Interviewer: The target is the lysozyme inhibitor LprI-like N-terminal domain-containing protein from Novosphingobium sp. KN65.2.

Target sequence: MRAKNLGILGKVNPMAEPMTNYEMKVAQGEQLAVAETQLQSVLTDLESELSSLEIEALRQVQSQWRAYRDGLRNFAMRRYDGGTNASLAGIAAALQETRRRTNELLQEISDRTIERRP

Starting nanobody, numbered sequentially: QVQLQESGGGLVQAGGSLRLSCAASGHTSSIVATGWFRQAPGKEREFVGAIDRFDGSTSYADSVKDRFTISRDNAKNTVYLEMNNLKPEDTAVYYCAALMNITLSPRVPSNYAYWGQGTQVTVSS

In silico complex, binder last:
Amino acid sequence: MRAKNLGILGKVNPMAEPMTNYEMKVAQGEQLAVAETQLQSVLTDLESELSSLEIEALRQVQSQWRAYRDGLRNFAMRRYDGGTNASLAGIAAALQETRRRTNELLQEISDRTIERRP
Amino acid sequence: QVQLQESGGGLVQAGGSLRLSCAASGHTSSIVATGWFRQAPGKEREFVGAIDRFDGSTSYADSVKDRFTISRDNAKNTVYLEMNNLKPEDTAVYYCAALMNITLSPRVPSNYAYWGQGTQVTVSS
Repeated sequence: MRAKNLGILGKVNPMAEPMTNYEMKVAQGEQLAVAETQLQSVLTDLESELSSLEIEALRQVQSQWRAYRDGLRNFAMRRYDGGTNASLAGIAAALQETRRRTNELLQEISDRTIERRP
Repeated sequence: QVQLQESGGGLVQAGGSLRLSCAASGHTSSIVATGWFRQAPGKEREFVGAIDRFDGSTSYADSVKDRFTISRDNAKNTVYLEMNNLKPEDTAVYYCAALMNITLSPRVPSNYAYWGQGTQVTVSS
């Protein structure tokens, strides 16, 4: 009975068998949900360092980014004739881009000047 | 830009305990995990354990599992390494390090962007 792991340290399931495509789709979907939660956590931390104008601008960027990510997902799905393989490709593309964005925002935090804090 | 400083090292008898501290300053919200590593003379730096920023979960090297515990105090931006039942083979310089990228393994020293200067732990028999 483990709580859902939201961290990057991961869990090892020593009892795991090779997964079917359906089971891989479910596992990747859970990883995407975790990645989305991690992204939101980083966005919250970044926003705590921003002015209201900067927050508004960041949220506009995030809206455009989400449309971009959805486009990547749809493009990846088109490599297949539908079904589980298309879904797996789409989820994998979304997961990779979500993690890339999170790292980009972590770099933004790292690059900020601390002396501007209220 | 993150700065890390270890403290708490020293000389202790086998079977004893020590607690190391890793104080972080600078852009600490960019840290995704804090790792502890150690290096004995003539050996490569080895993973000891790490704590994740997102859910506070921990991971340990097999050689220290059940003897070492990592914890954090977010208000102080400090991560601790509690070392119990120390053995002479635990003698090393202990380093804390900051991982800044969520896709890199926390067990690999070269994945860490920022490092403390180290603190000596010596376990006498």

Designer: All structures and binding outcomes here are computed, and none is measured.

Interviewer: The first mutant changes the binder's CDR1: H to K at position 27 and S to N at position 29. What do the old residues touch?

Designer: H27 lies against the target's I109, S110 and R112 through I114, and S29 against D45 and I109. The pair is expected to help, and becomes the baseline. K27 forms a salt bridge with the target's E49, while N29 stays on D45. The added charge pairing may outweigh the loss of a backbone hydrogen bond between binder Q1 and target S110.

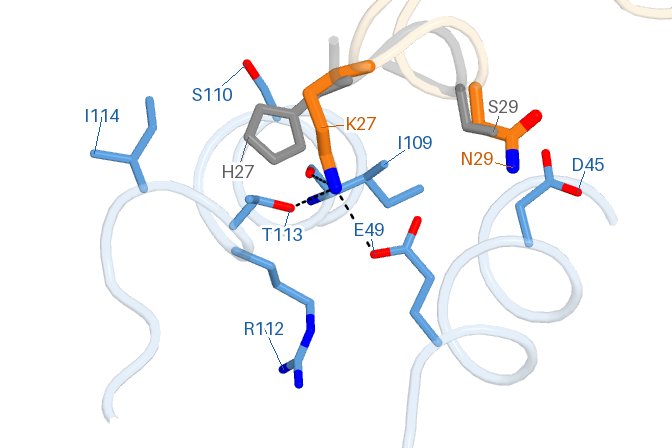
H to K at position 27 and S to N at position 29, with old side chains gray, new ones orange, and target residues, including D45, E49 and I109, blue. These views use one predicted model apiece and draw its polar contacts as dashes; the discussion ignores those that don't recur across predictions.

Interviewer: What about S to T at position 30 with F to L at position 54, in CDR2?

Designer: S30 rests on the target's I109 and S110, and F54 on Q38, S41 and V42. This is expected to hurt badly, and no reliable pose emerges. Leucine may cover that helical surface less well than a flat ring, though threonine could also be responsible.

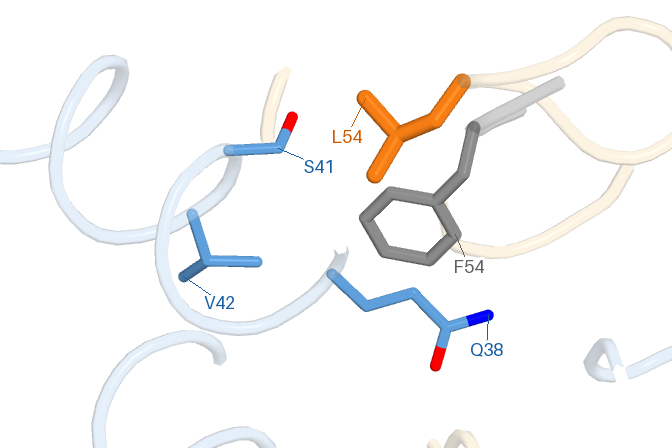
F to L at position 54, overlaid on the earlier pose beside target Q38, S41 and V42.

Interviewer: And D to S at position 52, with N to I at position 101 in CDR3?

Designer: D52 hydrogen-bonds to the backbone of target I8 and touches L9, while N101 hydrogen-bonds to target N103. I expect this to hurt. Both replacements only graze their partners, so the missing hydrogen bonds are the likely cost.

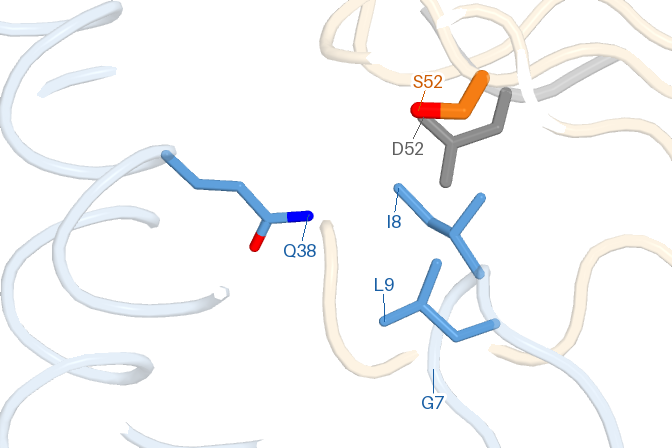
D to S at position 52, near target G7, I8 and L9.

Interviewer: Suppose we take A to G at position 50 and T to D at position 103.

Designer: A50 hardly reaches the target's L9, and T103 leans on R99. Together they are expected to help, so both join the baseline. G50 remains marginal, while D103 keeps the R99 contact and adds a hydrogen bond to target N103. A carboxylate beside arginine is a plausible gain, although the glycine's share is unknown.

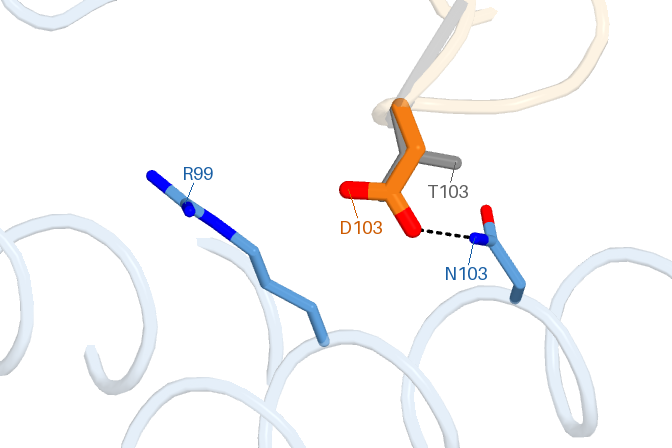
T to D at position 103, beside target R99 and N103.

Interviewer: How does S to D at position 30 fare with L to P at position 99?

Designer: S30 sits against target I109 and S110, and binder L99 just brushes I8. The pair is expected to hurt severely, leaving no trustworthy pose. The snug site at 30 may reject a larger, charged residue, or proline may distort the base of CDR3.

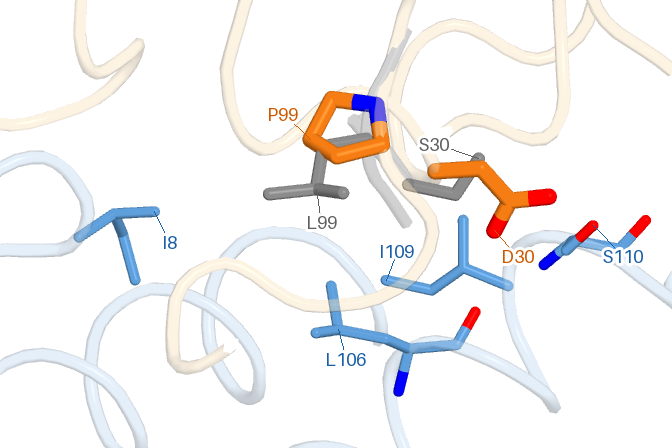
S to D at position 30 and L to P at position 99, overlaid on the earlier pose near target I8, L106, I109 and S110.

Interviewer: Take A to V at position 33 and D to W at position 52.

Designer: A33 skims the target's I8 and L9, where D52 packs and makes its backbone hydrogen bond. This mutant is expected to help and is carried forward. The pose shifts, easing away from I8 and L9. W52 now lies on target N13, P14 and M15, binder V33 and S59 meet M15, and D55 and S57 hydrogen-bond to N13. The broad indole and the valine probably suit the loop's nonpolar proline and methionine.

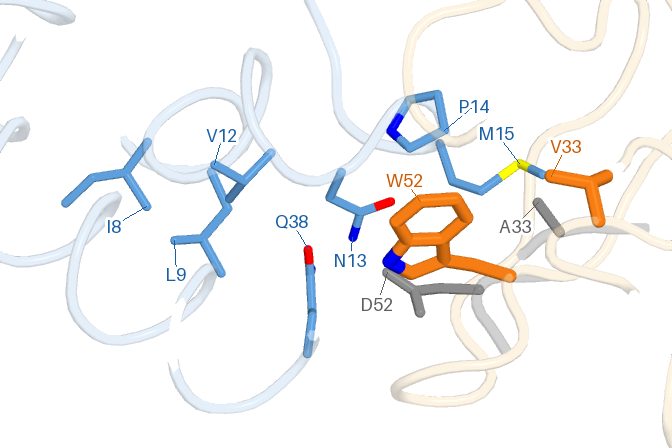
A to V at position 33 and D to W at position 52, with target I8, L9, N13, P14 and M15.

Interviewer: What happens with N to S at position 101 and D to T at position 103?

Designer: Both old residues hydrogen-bond to target N103, and in this baseline D103 has a salt bridge with R99. The changes are expected to hurt a great deal. Both hydrogen bonds survive, but threonine only rests against R99. Losing the charge pair probably matters, though the contacts don't fully explain so large a drop.

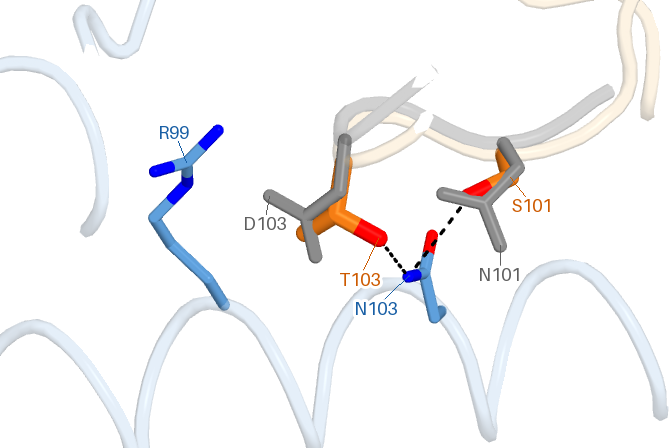
N to S at position 101 and D to T at position 103, beside target R99 and N103.

Interviewer: And N to H at position 29 with R to Y at position 53?

Designer: Both address the target's D45, N29 by packing and R53 through a salt bridge. I expect this to hurt sharply. The model finds no dependable pose, perhaps because tyrosine cannot replace arginine's charge or because the rings crowd the site.

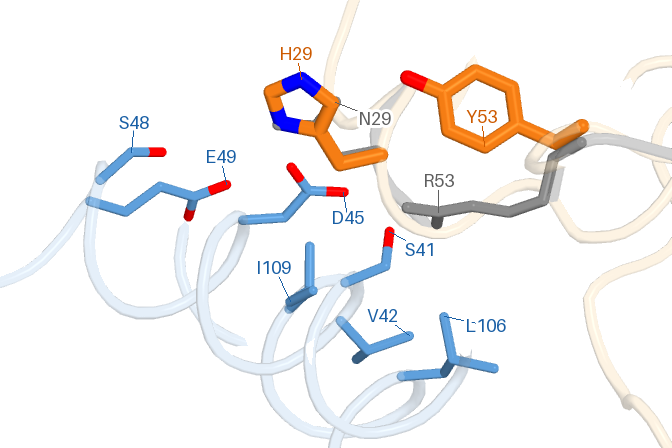
N to H at position 29 and R to Y at position 53, overlaid on the earlier pose around target D45.

Interviewer: Consider S to W at position 57 and S to W at position 59.

Designer: S57 hydrogen-bonds to target N13, and S59 touches M15. These substitutions are expected to hurt heavily. Neither tryptophan finds a lasting contact, and the shifted pose pulls binder V33 off M15 and W52 off N13 and P14. There seems to be too little room for both rings.

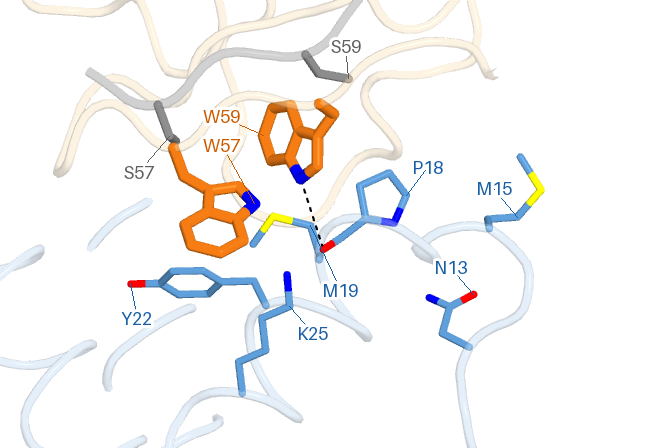
S to W at positions 57 and 59, with target N13, M15 and Y22.

Interviewer: What of F to A at position 54 with I to T at position 102?

Designer: F54 covers target Q38, S41 and V42. Binder I102 packs on target R99, T102 and N103, with backbone hydrogen bonds to R99 and N103. Trimming both is expected to hurt greatly, and no convincing pose remains. The likely cause is lost nonpolar surface against the helices.

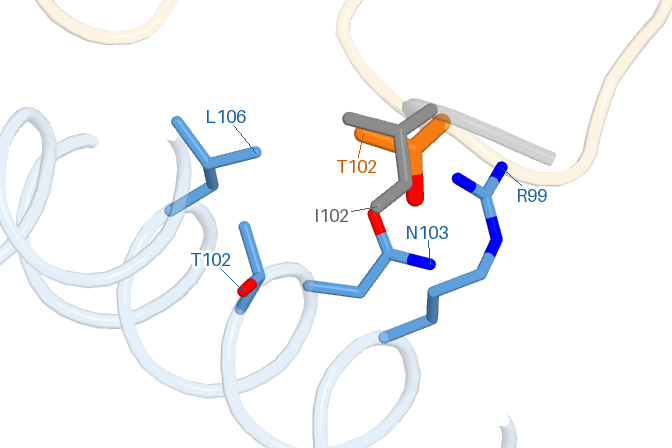
I to T at position 102, overlaid on the earlier pose near target R99, T102, N103 and L106.

Interviewer: Suppose two residues revert: W to D at position 52 and D to T at position 103.

Designer: W52 lies on the target's N13 to M15 loop, and D103 pairs with R99. Reverting is expected to hurt. The salt bridge goes, and the pose slides back toward I8 and L9. Binder V33 leaves M15, and D55 and S57 release N13, which suggests that the tryptophan organizes those contacts.

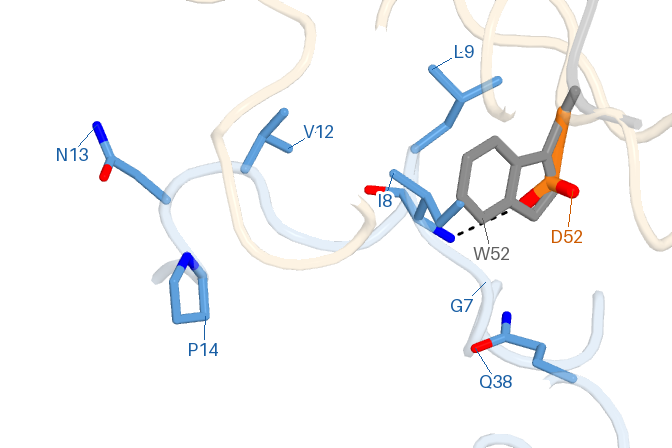
W to D at position 52, with target I8, L9, N13 and P14.

Interviewer: How about F to L at position 54 with D to T at position 55?

Designer: F54 sits on target Q38, S41 and V42, and D55 hydrogen-bonds to N13. This pair is expected to hurt. The binder docks differently, with L54 on target V34, T37 and Q38, and T55 on V34. The original side chains may help fix its place along the helix.

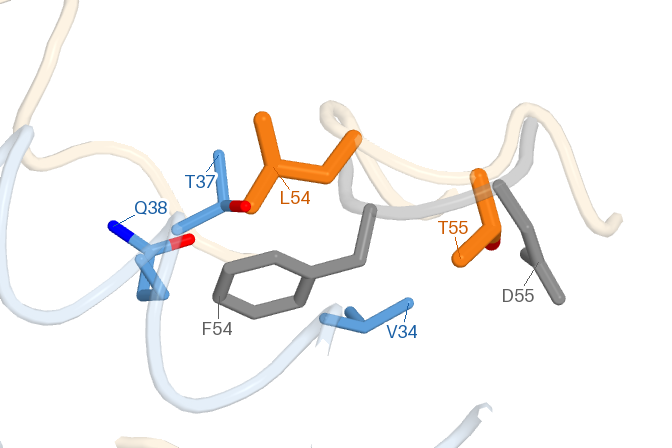
F to L at position 54 and D to T at position 55, with the old binder overlaid on the new pose near target V34, T37 and Q38.

Interviewer: And R to P at position 53 with T to S at position 58?

Designer: R53 pairs with target D45, whereas T58 scarcely meets M15. I expect this to hurt substantially. The binder adopts another pose, where neither new residue holds a contact. Proline removes the charge and constrains the backbone, making it the likelier cause.

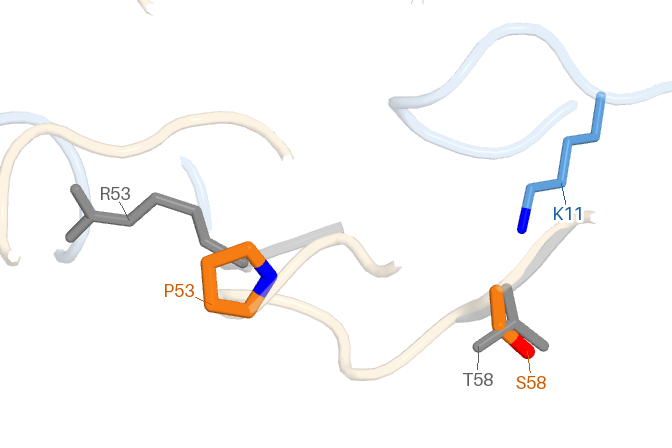
R to P at position 53 and T to S at position 58, with the old binder overlaid on the new pose near target K11.

Interviewer: What comes of S to M at position 59 with D to N at position 103?

Designer: S59 touches target M15, and D103 engages R99 and N103. The mutant is expected to hurt markedly. In a shifted pose, the new methionine only grazes I8, and the new asparagine hardly reaches either former partner. Asparagine has aspartate's shape without its charge, which again points to the salt bridge, though added bulk at 59 may contribute.

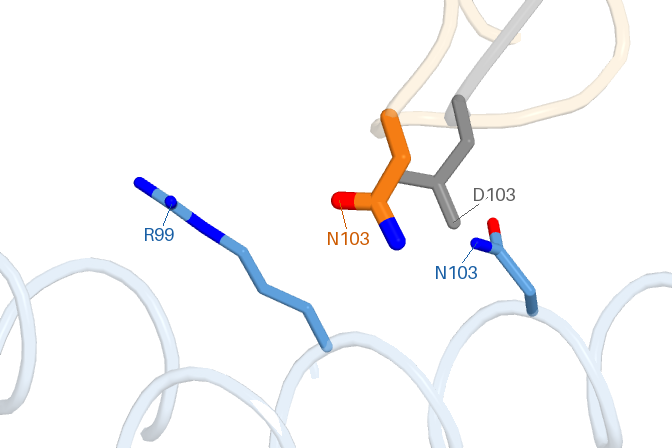
D to N at position 103 of the binder, beside target R99 and N103.

Interviewer: Take K to I at position 27 and F to M at position 54.

Designer: K27 pairs with target E49 and touches S110, while F54 lies on Q38, S41 and V42. Replacing them is expected to hurt badly. No pose can be trusted, plausibly because isoleucine forfeits the salt bridge and flexible methionine imitates the ring poorly.

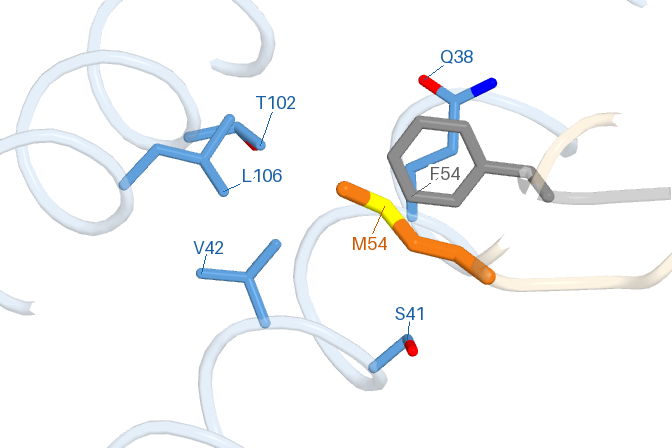
F to M at position 54, near target Q38, S41 and V42.

Interviewer: What about W to I at position 52 with M to T at position 100?

Designer: W52 covers target N13, P14 and M15, and M100 lightly brushes N103, L106 and S110. These are expected to hurt severely. I52 holds no stable contact, T100 only skims L106, and the shift takes binder V33 off M15 and F54 off V42. Hydrophobicity alone seems insufficient at 52 without the indole's breadth.

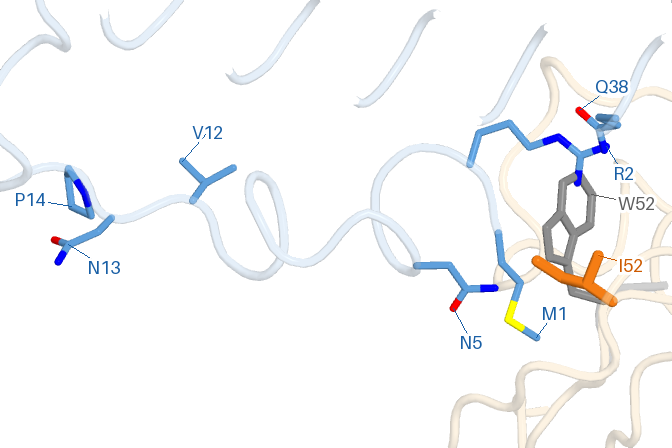
W to I at position 52, with target V12, N13 and P14.

Interviewer: And in CDR3, P to L at position 106 with Y to S at position 114?

Designer: P106 rests on target P14 and M15, and Y114 just reaches S110. I expect the pair to hurt a lot. Neither replacement keeps a contact, and binder V33 and W52 lose packing on the target loop as the pose moves. The proline, the tyrosine or both may support CDR3's shape.

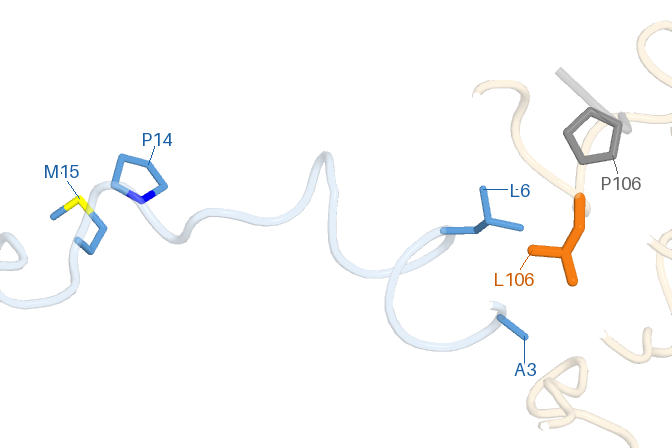
P to L at position 106, near target P14 and M15.

Interviewer: How does I to L at position 51 fare with D to G at position 55?

Designer: I51 has only a faint contact with target M15, and D55 hydrogen-bonds to N13. This is expected to hurt. Neither new residue stays in touch with the target, and the lost hydrogen bond is the simplest explanation.

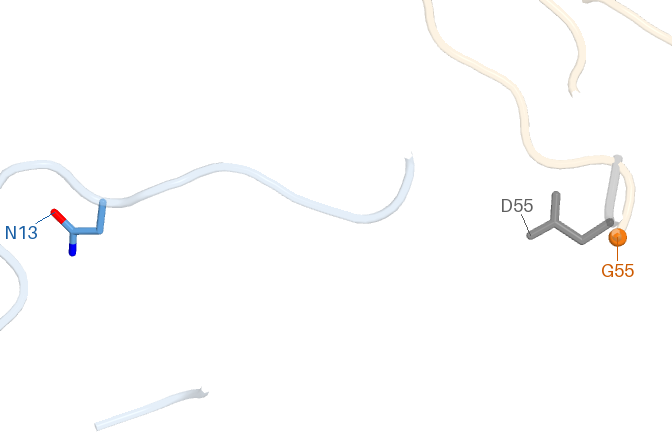
D to G at position 55, beside target N13.

Interviewer: Which design comes out best?

Designer: The baseline carrying K27, N29, V33, G50, W52 and D103. It is predicted to bind far better than the start, with a confidently modelled interface.

Its sequence: QVQLQESGGGLVQAGGSLRLSCAASGKTNSIVVTGWFRQAPGKEREFVGGIWRFDGSTSYADSVKDRFTISRDNAKNTVYLEMNNLKPEDTAVYYCAALMNIDLSPRVPSNYAYWGQGTQVTVSS

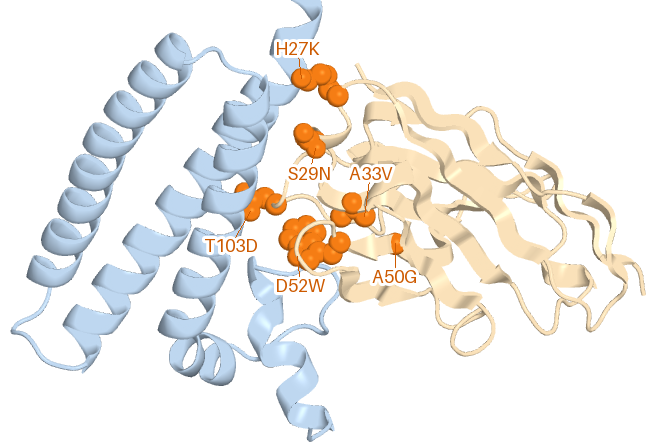
The final complex, with the target pale blue, the binder pale orange and the side chains that differ from the start as orange spheres.

Interviewer: What does this target want from a binder?

Designer: The predictions favor complementary charges on its helices: binder K27 against E49, R53 against D45 and D103 against R99. They favor an aromatic F54 on Q38, S41 and V42, a nonpolar I102 on the helix bearing R99, a small S30 beside I109, and an N101 that hydrogen-bonds to target N103. On the N13 to M15 loop, they favor the broad ring of W52, supported by binder V33, P106 and a small S59, with D55 and S57 hydrogen-bonding to N13.

They argue against neutralizing those charges, swapping either ring for a nonaromatic side chain, enlarging the serines at 30, 57 and 59, or putting proline at 53 or 99. Since the substitutions all come in pairs, each single-position preference remains an inference.